User: The target is the 4-hydroxyphenylacetate 3-monooxygenase reductase component.

Target sequence: MHDDPHFSKHYRDAMAHYAGHVQIVTTASGGVMRGVTATAACSVSDAPPTVLACVNRMNEHNAIFEESGNFALNTLAAHHRPLADAFAGFTGLSAEERFAMAEWEVEASGAPVLADALASFDCRLVEAKAMTTHWILIGEVVSVKMSAPGEALLYYRRGYHYLS

Starting antibody Fv, numbered sequentially along each chain: VH: QVHLQQSGAELLRPGTSVKMSCKASGYNFNVYWIGWTKQRPGHGLEWIGDIFPMFGITNYNEKFKGKATLTADKSSSTAYMQFSSLTSEDSAIYYCARHQRSIVLPDYDYYWGQGTSVTVSS VL: DIILTQDELSNPVTSGESVSISCRSSKSFVYPSANKRVNWFLQRPGQSPQLLIYLVSNRASGVSDRFSGSGSGTDFTLEISRVKAEDVGVYYCQQQYLNLITFGGGTKLEIK

This is the structural model for those sequences.
Amino acid sequence: MHDDPHFSKHYRDAMAHYAGHVQIVTTASGGVMRGVTATAACSVSDAPPTVLACVNRMNEHNAIFEESGNFALNTLAAHHRPLADAFAGFTGLSAEERFAMAEWEVEASGAPVLADALASFDCRLVEAKAMTTHWILIGEVVSVKMSAPGEALLYYRRGYHYLS
Amino acid sequence: QVHLQQSGAELLRPGTSVKMSCKASGYNFNVYWIGWTKQRPGHGLEWIGDIFPMFGITNYNEKFKGKATLTADKSSSTAYMQFSSLTSEDSAIYYCARHQRSIVLPDYDYYWGQGTSVTVSS
Amino acid sequence: DIILTQDELSNPVTSGESVSISCRSSKSFVYPSANKRVNWFLQRPGQSPQLLIYLVSNRASGVSDRFSGSGSGTDFTLEISRVKAEDVGVYYCQQQYLNLITFGGGTKLEIK
Repeated sequence: MHDDPHFSKHYRDAMAHYAGHVQIVTTASGGVMRGVTATAACSVSDAPPTVLACVNRMNEHNAIFEESGNFALNTLAAHHRPLADAFAGFTGLSAEERFAMAEWEVEASGAPVLADALASFDCRLVEAKAMTTHWILIGEVVSVKMSAPGEALLYYRRGYHYLS
Repeated sequence: QVHLQQSGAELLRPGTSVKMSCKASGYNFNVYWIGWTKQRPGHGLEWIGDIFPMFGITNYNEKFKGKATLTADKSSSTAYMQFSSLTSEDSAIYYCARHQRSIVLPDYDYYWGQGTSVTVSS
Repeated sequence: DIILTQDELSNPVTSGESVSISCRSSKSFVYPSANKRVNWFLQRPGQSPQLLIYLVSNRASGVSDRFSGSGSGTDFTLEISRVKAEDVGVYYCQQQYLNLITFGGGTKLEIK
């Protein structure tokens, strides 16, 4: 189905005003790792601790997010800007090369967790709901990690910003 | 066939600066960390910092901030370390090494250069 | 700051015997994965360092099974069984945490 191109553009222009904390959403299964830069993530509940993230299901490399049973939200600081670009696909690096840029480890779920993220939410996958072009990944948080406070990396009006 | 070839020995006067090199071959230089380590005669290893060449991301031991400057030239696959305001305490062998920071990646490899000897005469 | 303390061996070791080399970190981290970023290196006389053990207990490629690593929390150990002349040198532990790397002071192994 083709959308009205004028309305789709208007929608994207409006969404550019929606400031988001930049995340890397990560998963792993069978020795294969995947991560994607995203801002479409939020808390669902604290009882039990539950988050969601949206990943593009039209990209065949993202099929692992449905299959793995895990994911992590890795909340980025200002100094993670090169990492955000790499995991957004702007650099042409392979998945292994992207994961080489920083300190990644595993906690409870098997998902890669960024050691110096401002916060990380390590999740067991509850559901991967197919919705148009994306999965809504719903995760029960099974481990949380926090680093020292730092400037948050935000995305607003199509550019990076810092909040302290 | 990973190989790190470091620049030759340096004899320098106090108060000057030095820039030493570490030329990499046998792998994709841009996407692996190059660390630098100091070893004074009769002393142990002391980490200075490292660099991820693709983006110039650096980490420094606090002791060497403002003293050491790490850079990389992607076109020549060469990492550099510059030391400023040399003193006799800077007389040491300096090693570069390719290393891994991420524990989720396959088998951990560490490849060392042969070292660069720096002597600072009084 | 992390400080890694390595004890000195009091005497040269007899060839064919076993030796334990200790490494103690000044910090124990809340997250268990952070305590596992400990490596061991050997520097033979006149040579660059060589990786022996990574992530506490994993042998690097080509390293003899006479070398083994263990530990948790703040206390880490390198075991060398059936010590040979080629094992002479200085052994360093290394810990990595949150973008920083620290080496221990080194432990010299000598054979009588």

All structures and outcomes here, including any statement about binding, are computed rather than measured.

What does heavy-chain V104G do?

Expert: It ranks far lower than the start. V104, in CDR-H3, rests against target M33, W104 and E105, and with glycine no reliable complex is predicted. Removing the side chain probably empties that space and loosens the loop.

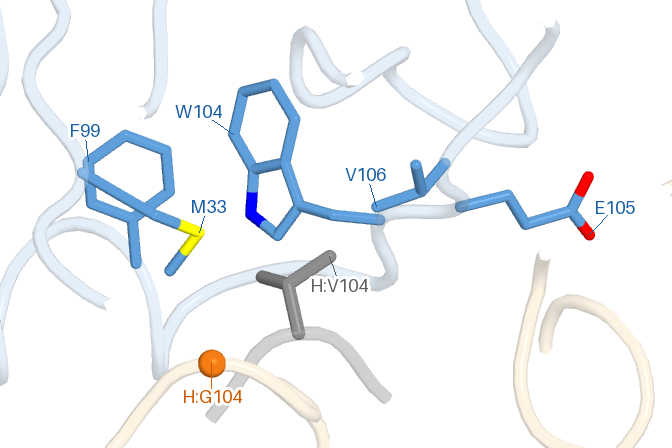
Heavy-chain V104G near target M33, W104 and E105, with the old side chain gray, the new one orange and target residues blue. Only one of the repeated predictions is pictured each time, with dashes for its possible hydrogen bonds; the text goes by what most predictions agree on, which may be fewer bonds.

User: What about heavy-chain P106F?

Expert: This also ranks far lower. The CDR-H3 proline only grazes target E96, so contacts hardly explain why the variant's placement becomes uncertain. Proline may hold the loop's shape, or phenylalanine may be too bulky.

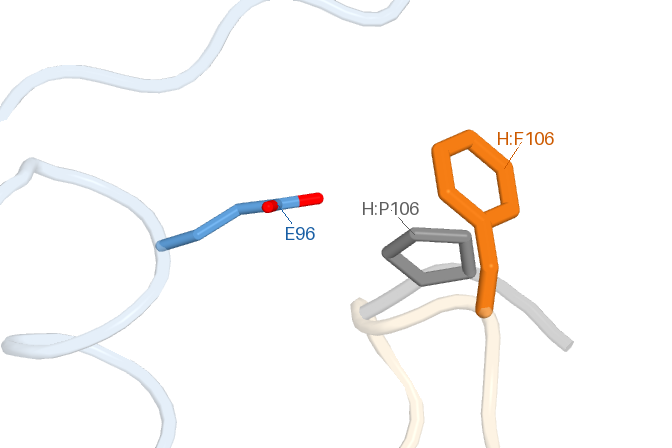
Heavy-chain P106F beside target E96.

User: And heavy-chain F52W with S102T?

Expert: The pair ranks far lower, with no dependable pose. F52 in CDR-H2 lies against target A100 and M101, while S102 in CDR-H3 hydrogen-bonds to the target F99 backbone and touches target W104. Both substitutions add bulk, and either could be responsible.

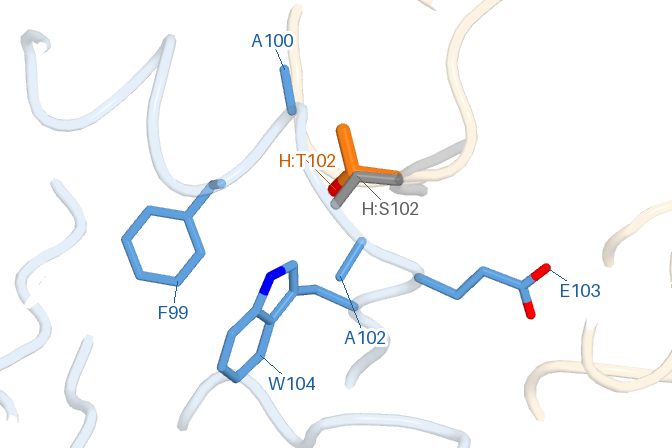
Heavy-chain S102T, overlaid on the earlier pose, near target F99 and W104.

User: Suppose heavy-chain S102T comes with light-chain S33D?

Expert: Again the ranking is far lower, and the docking is unresolved. Light-chain S33, in CDR-L1, hydrogen-bonds to target E105 and E107, which would likely repel aspartate. With S102T also present, the cause remains ambiguous.

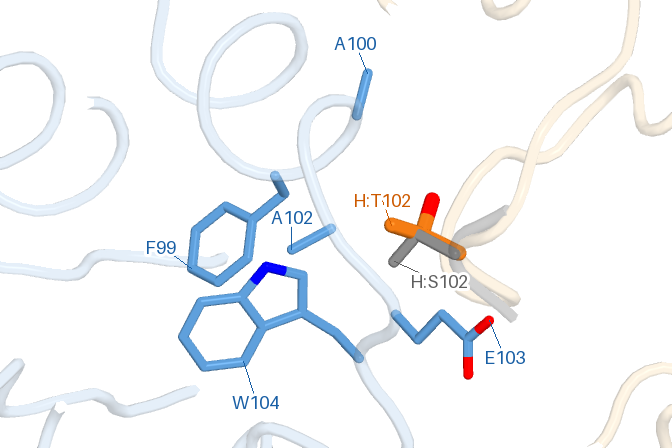
Heavy-chain S102T, superimposed on the earlier pose, among target F99, A100 and W104.

User: How does heavy-chain S102V do alone?

Expert: It ranks far lower and yields no trustworthy complex. Valine lacks the hydroxyl that bonds to the target F99 backbone. Threonine keeps a hydroxyl but branches like valine, so crowding may also matter, though threonine appears only in pairs.

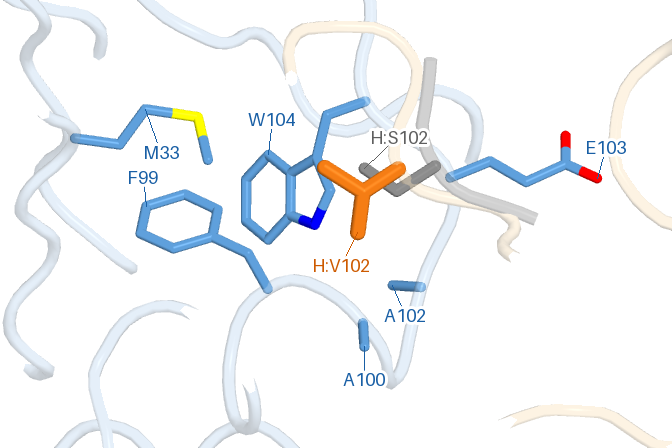
Heavy-chain S102V near target F99, A102 and W104.

User: What happens with heavy-chain M54Y?

Expert: It ranks higher and becomes the running best. In CDR-H2, methionine only brushes target L93. Tyrosine settles against target loop residues T91 and L93 and hydrogen-bonds to the T91 backbone, so its broad ring and polar tip seem to suit this spot.

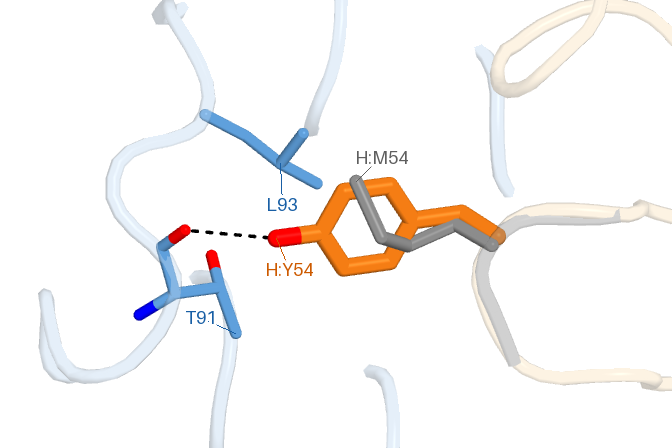
Heavy-chain M54Y beside target T91 and L93.

User: What if heavy-chain I103T and light-chain V56A are added?

Expert: Together they rank higher, and both join the running best. In CDR-H3, threonine keeps isoleucine's backbone-to-backbone hydrogen bond with target W104 and adds a side-chain bond to that backbone. Packing on target E105 is lost, as is heavy-chain Y54's packing on target T91. Light-chain position 56, in CDR-L2, has no lasting target contact with either residue. The new bond is a plausible explanation, but neither substitution is isolated.

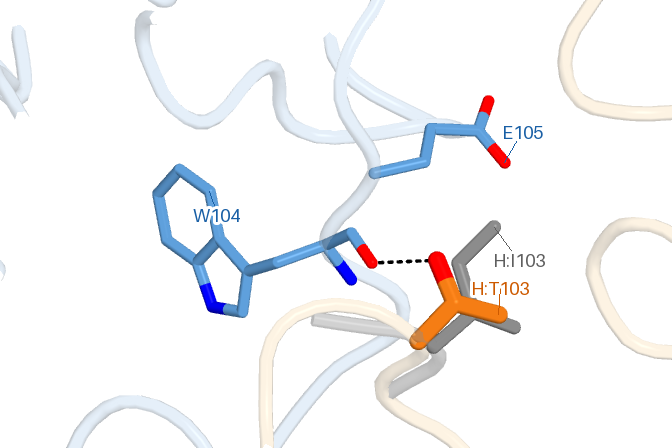
Heavy-chain I103T next to target W104 and E105.

User: How about heavy-chain V104N?

Expert: That ranks far lower than the running best, without a credible pose. Like glycine, asparagine gives up valine's branched, nonpolar shape, which appears important against target M33, W104 and E105.

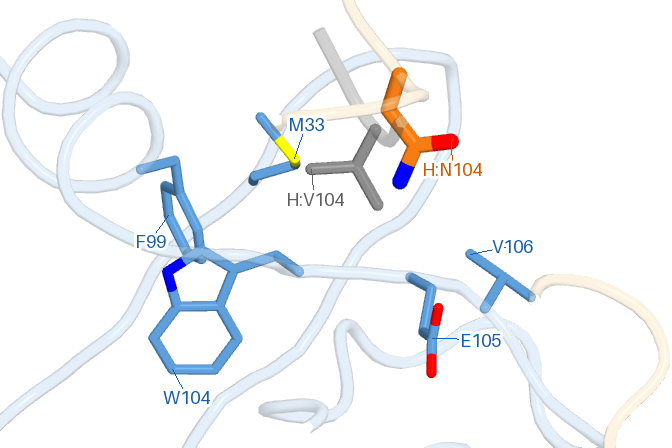
Heavy-chain V104N, laid onto the earlier pose, near target M33, W104 and E105.

User: And heavy-chain I57F with light-chain Y31H?

Expert: The combination ranks far lower, and its position on the target is uncertain. Heavy-chain I57, in CDR-H2, touches target P82. Light-chain Y31, in CDR-L1, lies along target K145 and hydrogen-bonds to the M146 backbone. Phenylalanine may crowd the first site, or histidine may fall short at the second.

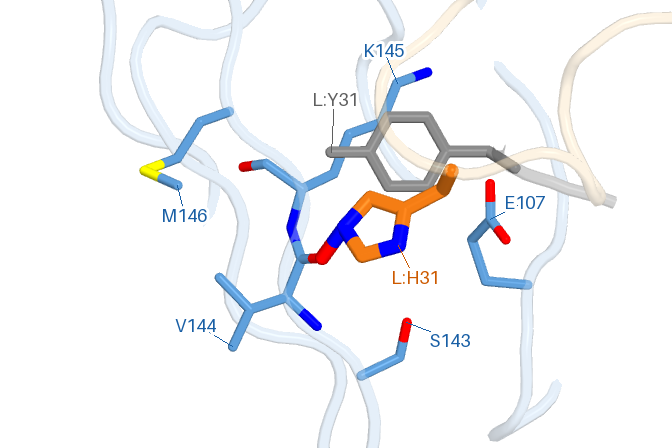
Light-chain Y31H near target K145 and M146.

User: What about pairing heavy-chain I57F with L105I?

Expert: Far lower is again the ranking, with no convincing complex. L105, in CDR-H3, nestles against target helix residues E96, F99 and A100, and isoleucine's different branching may fit less well. I57F recurs in both of these pairs, which makes it suspect but proves nothing.

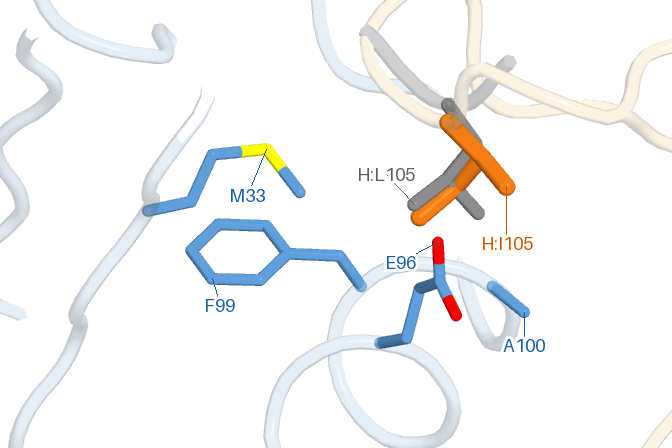
Heavy-chain L105I beside target E96, F99 and A100.

User: And heavy-chain F55L with L105I?

Expert: This ranks lower. In CDR-H2, leucine keeps F55's contacts with target T91 and M101 but loses P82. I105 keeps target E96 and F99 but loses A100. Heavy-chain Y54 regains its packing on target T91, apparently without compensating. Either substitution may matter, though L105I evidently can coexist with a defined pose.

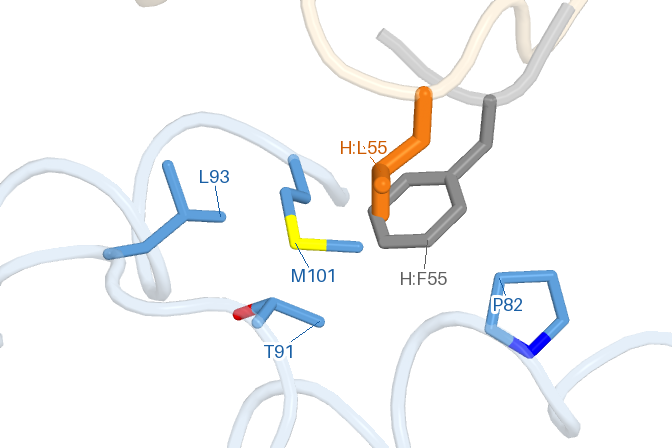
Heavy-chain F55L near target P82, T91 and M101.

User: What does light-chain Y31N do?

Expert: It ranks about level, so the running best keeps tyrosine. Asparagine leaves target K145 and M146 and hydrogen-bonds to E105 and E107 instead. Light-chain S33 surrenders its bonds to those glutamates and turns to the target V106 backbone. The exchanges seem to cancel out.

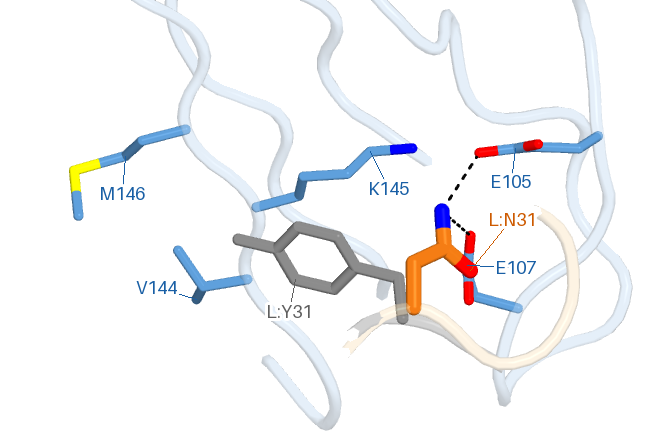
Light-chain Y31N among target E105, E107, K145 and M146.

User: And light-chain R37Y?

Expert: The design ranks far lower, and no clear pose emerges. R37, in CDR-L1, forms a salt bridge with target E105. Neutral tyrosine cannot supply that positive charge, which probably matters on such an acidic loop.

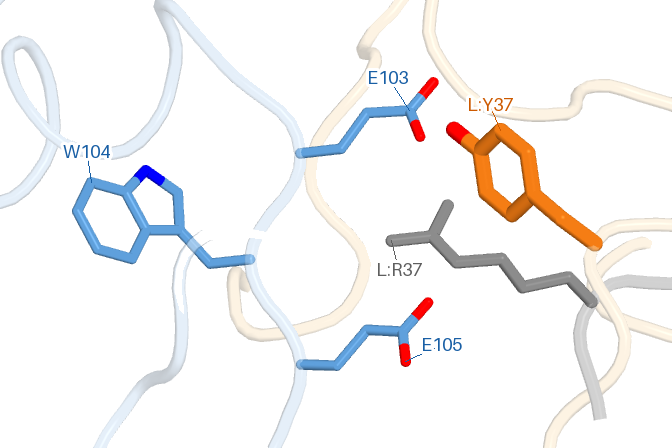
Light-chain R37Y near target E103, W104 and E105.

User: How does heavy-chain Y108W fare?

Expert: It ranks higher and is carried into the running best. Neither residue at this CDR-H3 position holds a steady contact with the target. Elsewhere, heavy-chain V104 now reaches target F99, and heavy-chain Y54 packs against target T91 again. Tryptophan may adjust the loop's position, but direct contacts do not explain the gain.

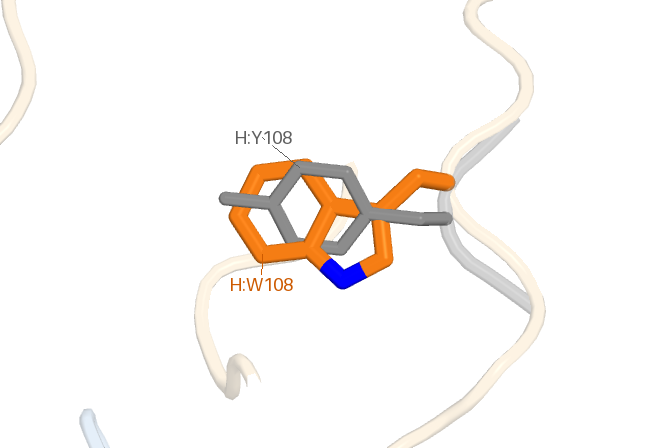
Heavy-chain Y108W, with no target residue close enough to draw.

User: What about heavy-chain F55Y?

Expert: The ranking is essentially unchanged, so phenylalanine stays. F55 by now touches target P82, A86, T91 and M101. Tyrosine keeps all but A86, while heavy-chain N28 gains a hydrogen bond to target E97. The ring seems to do the work, with no net benefit from the hydroxyl.

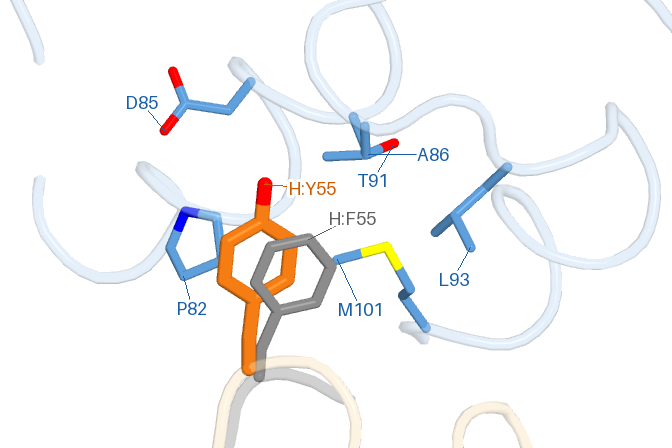
Heavy-chain F55Y near target P82, A86, T91 and M101.

User: And heavy-chain F52I?

Expert: It ranks far lower and is dropped. Isoleucine still touches target M101 but loses A100. Heavy-chain F55 also loses target T91, and light-chain N99 loses its hydrogen bonds to target E103 and D116. New bonds from heavy-chain N28 to target E97, and from heavy-chain S102 to the target A102 and W104 backbones, do not offset this. The phenyl ring may help seat the wider interface.

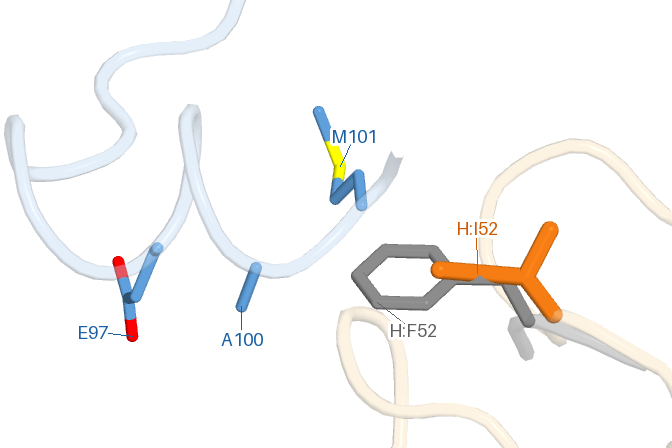
Heavy-chain F52I near target E97, A100 and M101.

User: Which design is best overall, and what does this target want?

Expert: The best carries heavy-chain M54Y, I103T and Y108W with light-chain V56A. It ranks far higher than the start, and its interface is predicted with confidence.

Final sequence: VH: QVHLQQSGAELLRPGTSVKMSCKASGYNFNVYWIGWTKQRPGHGLEWIGDIFPYFGITNYNEKFKGKATLTADKSSSTAYMQFSSLTSEDSAIYYCARHQRSTVLPDWDYYWGQGTSVTVSS VL: DIILTQDELSNPVTSGESVSISCRSSKSFVYPSANKRVNWFLQRPGQSPQLLIYLASNRASGVSDRFSGSGSGTDFTLEISRVKAEDVGVYYCQQQYLNLITFGGGTKLEIK

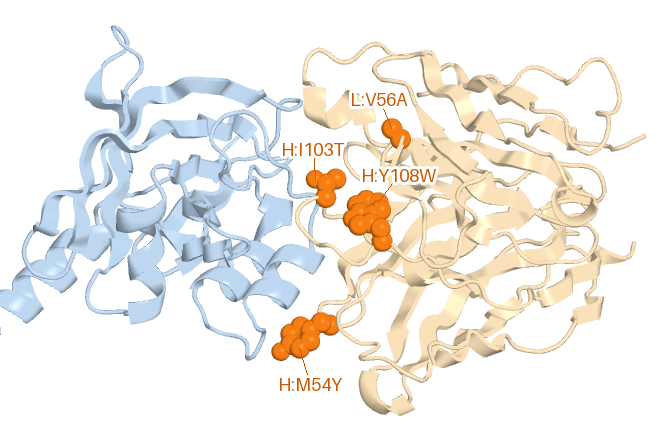
The final complex, with the target pale blue, the binder pale orange and side chains that differ from the start as orange spheres.

The predictions favor a closely fitted CDR-H3 along target residues 99 to 105. On the heavy chain, that means small, polar S102, the hydrogen bonding of T103, and nonpolar V104 and L105, with P106 retained and W108 helping indirectly. CDR-H2 does best with aromatic rings: F52 against target A100 and M101, Y54 against target T91 and L93, and phenylalanine or tyrosine at 55 against target P82 and M101.

The target's acidic loop is met by positive charge, with light-chain R37 at E105 and heavy-chain R101, never varied, at E103. Neutral hydrogen-bond donors such as light-chain S33 complement them, and light-chain position 31 accepts tyrosine or asparagine.

The predictions argue against glycine or asparagine at heavy-chain 104, valine at 102, phenylalanine at 106, isoleucine at 52, and trading light-chain R37 for tyrosine. Heavy-chain F52W, F55L, I57F, S102T and L105I, and light-chain Y31H and S33D, appear only in lower-ranking pairs, so the case against each is less certain.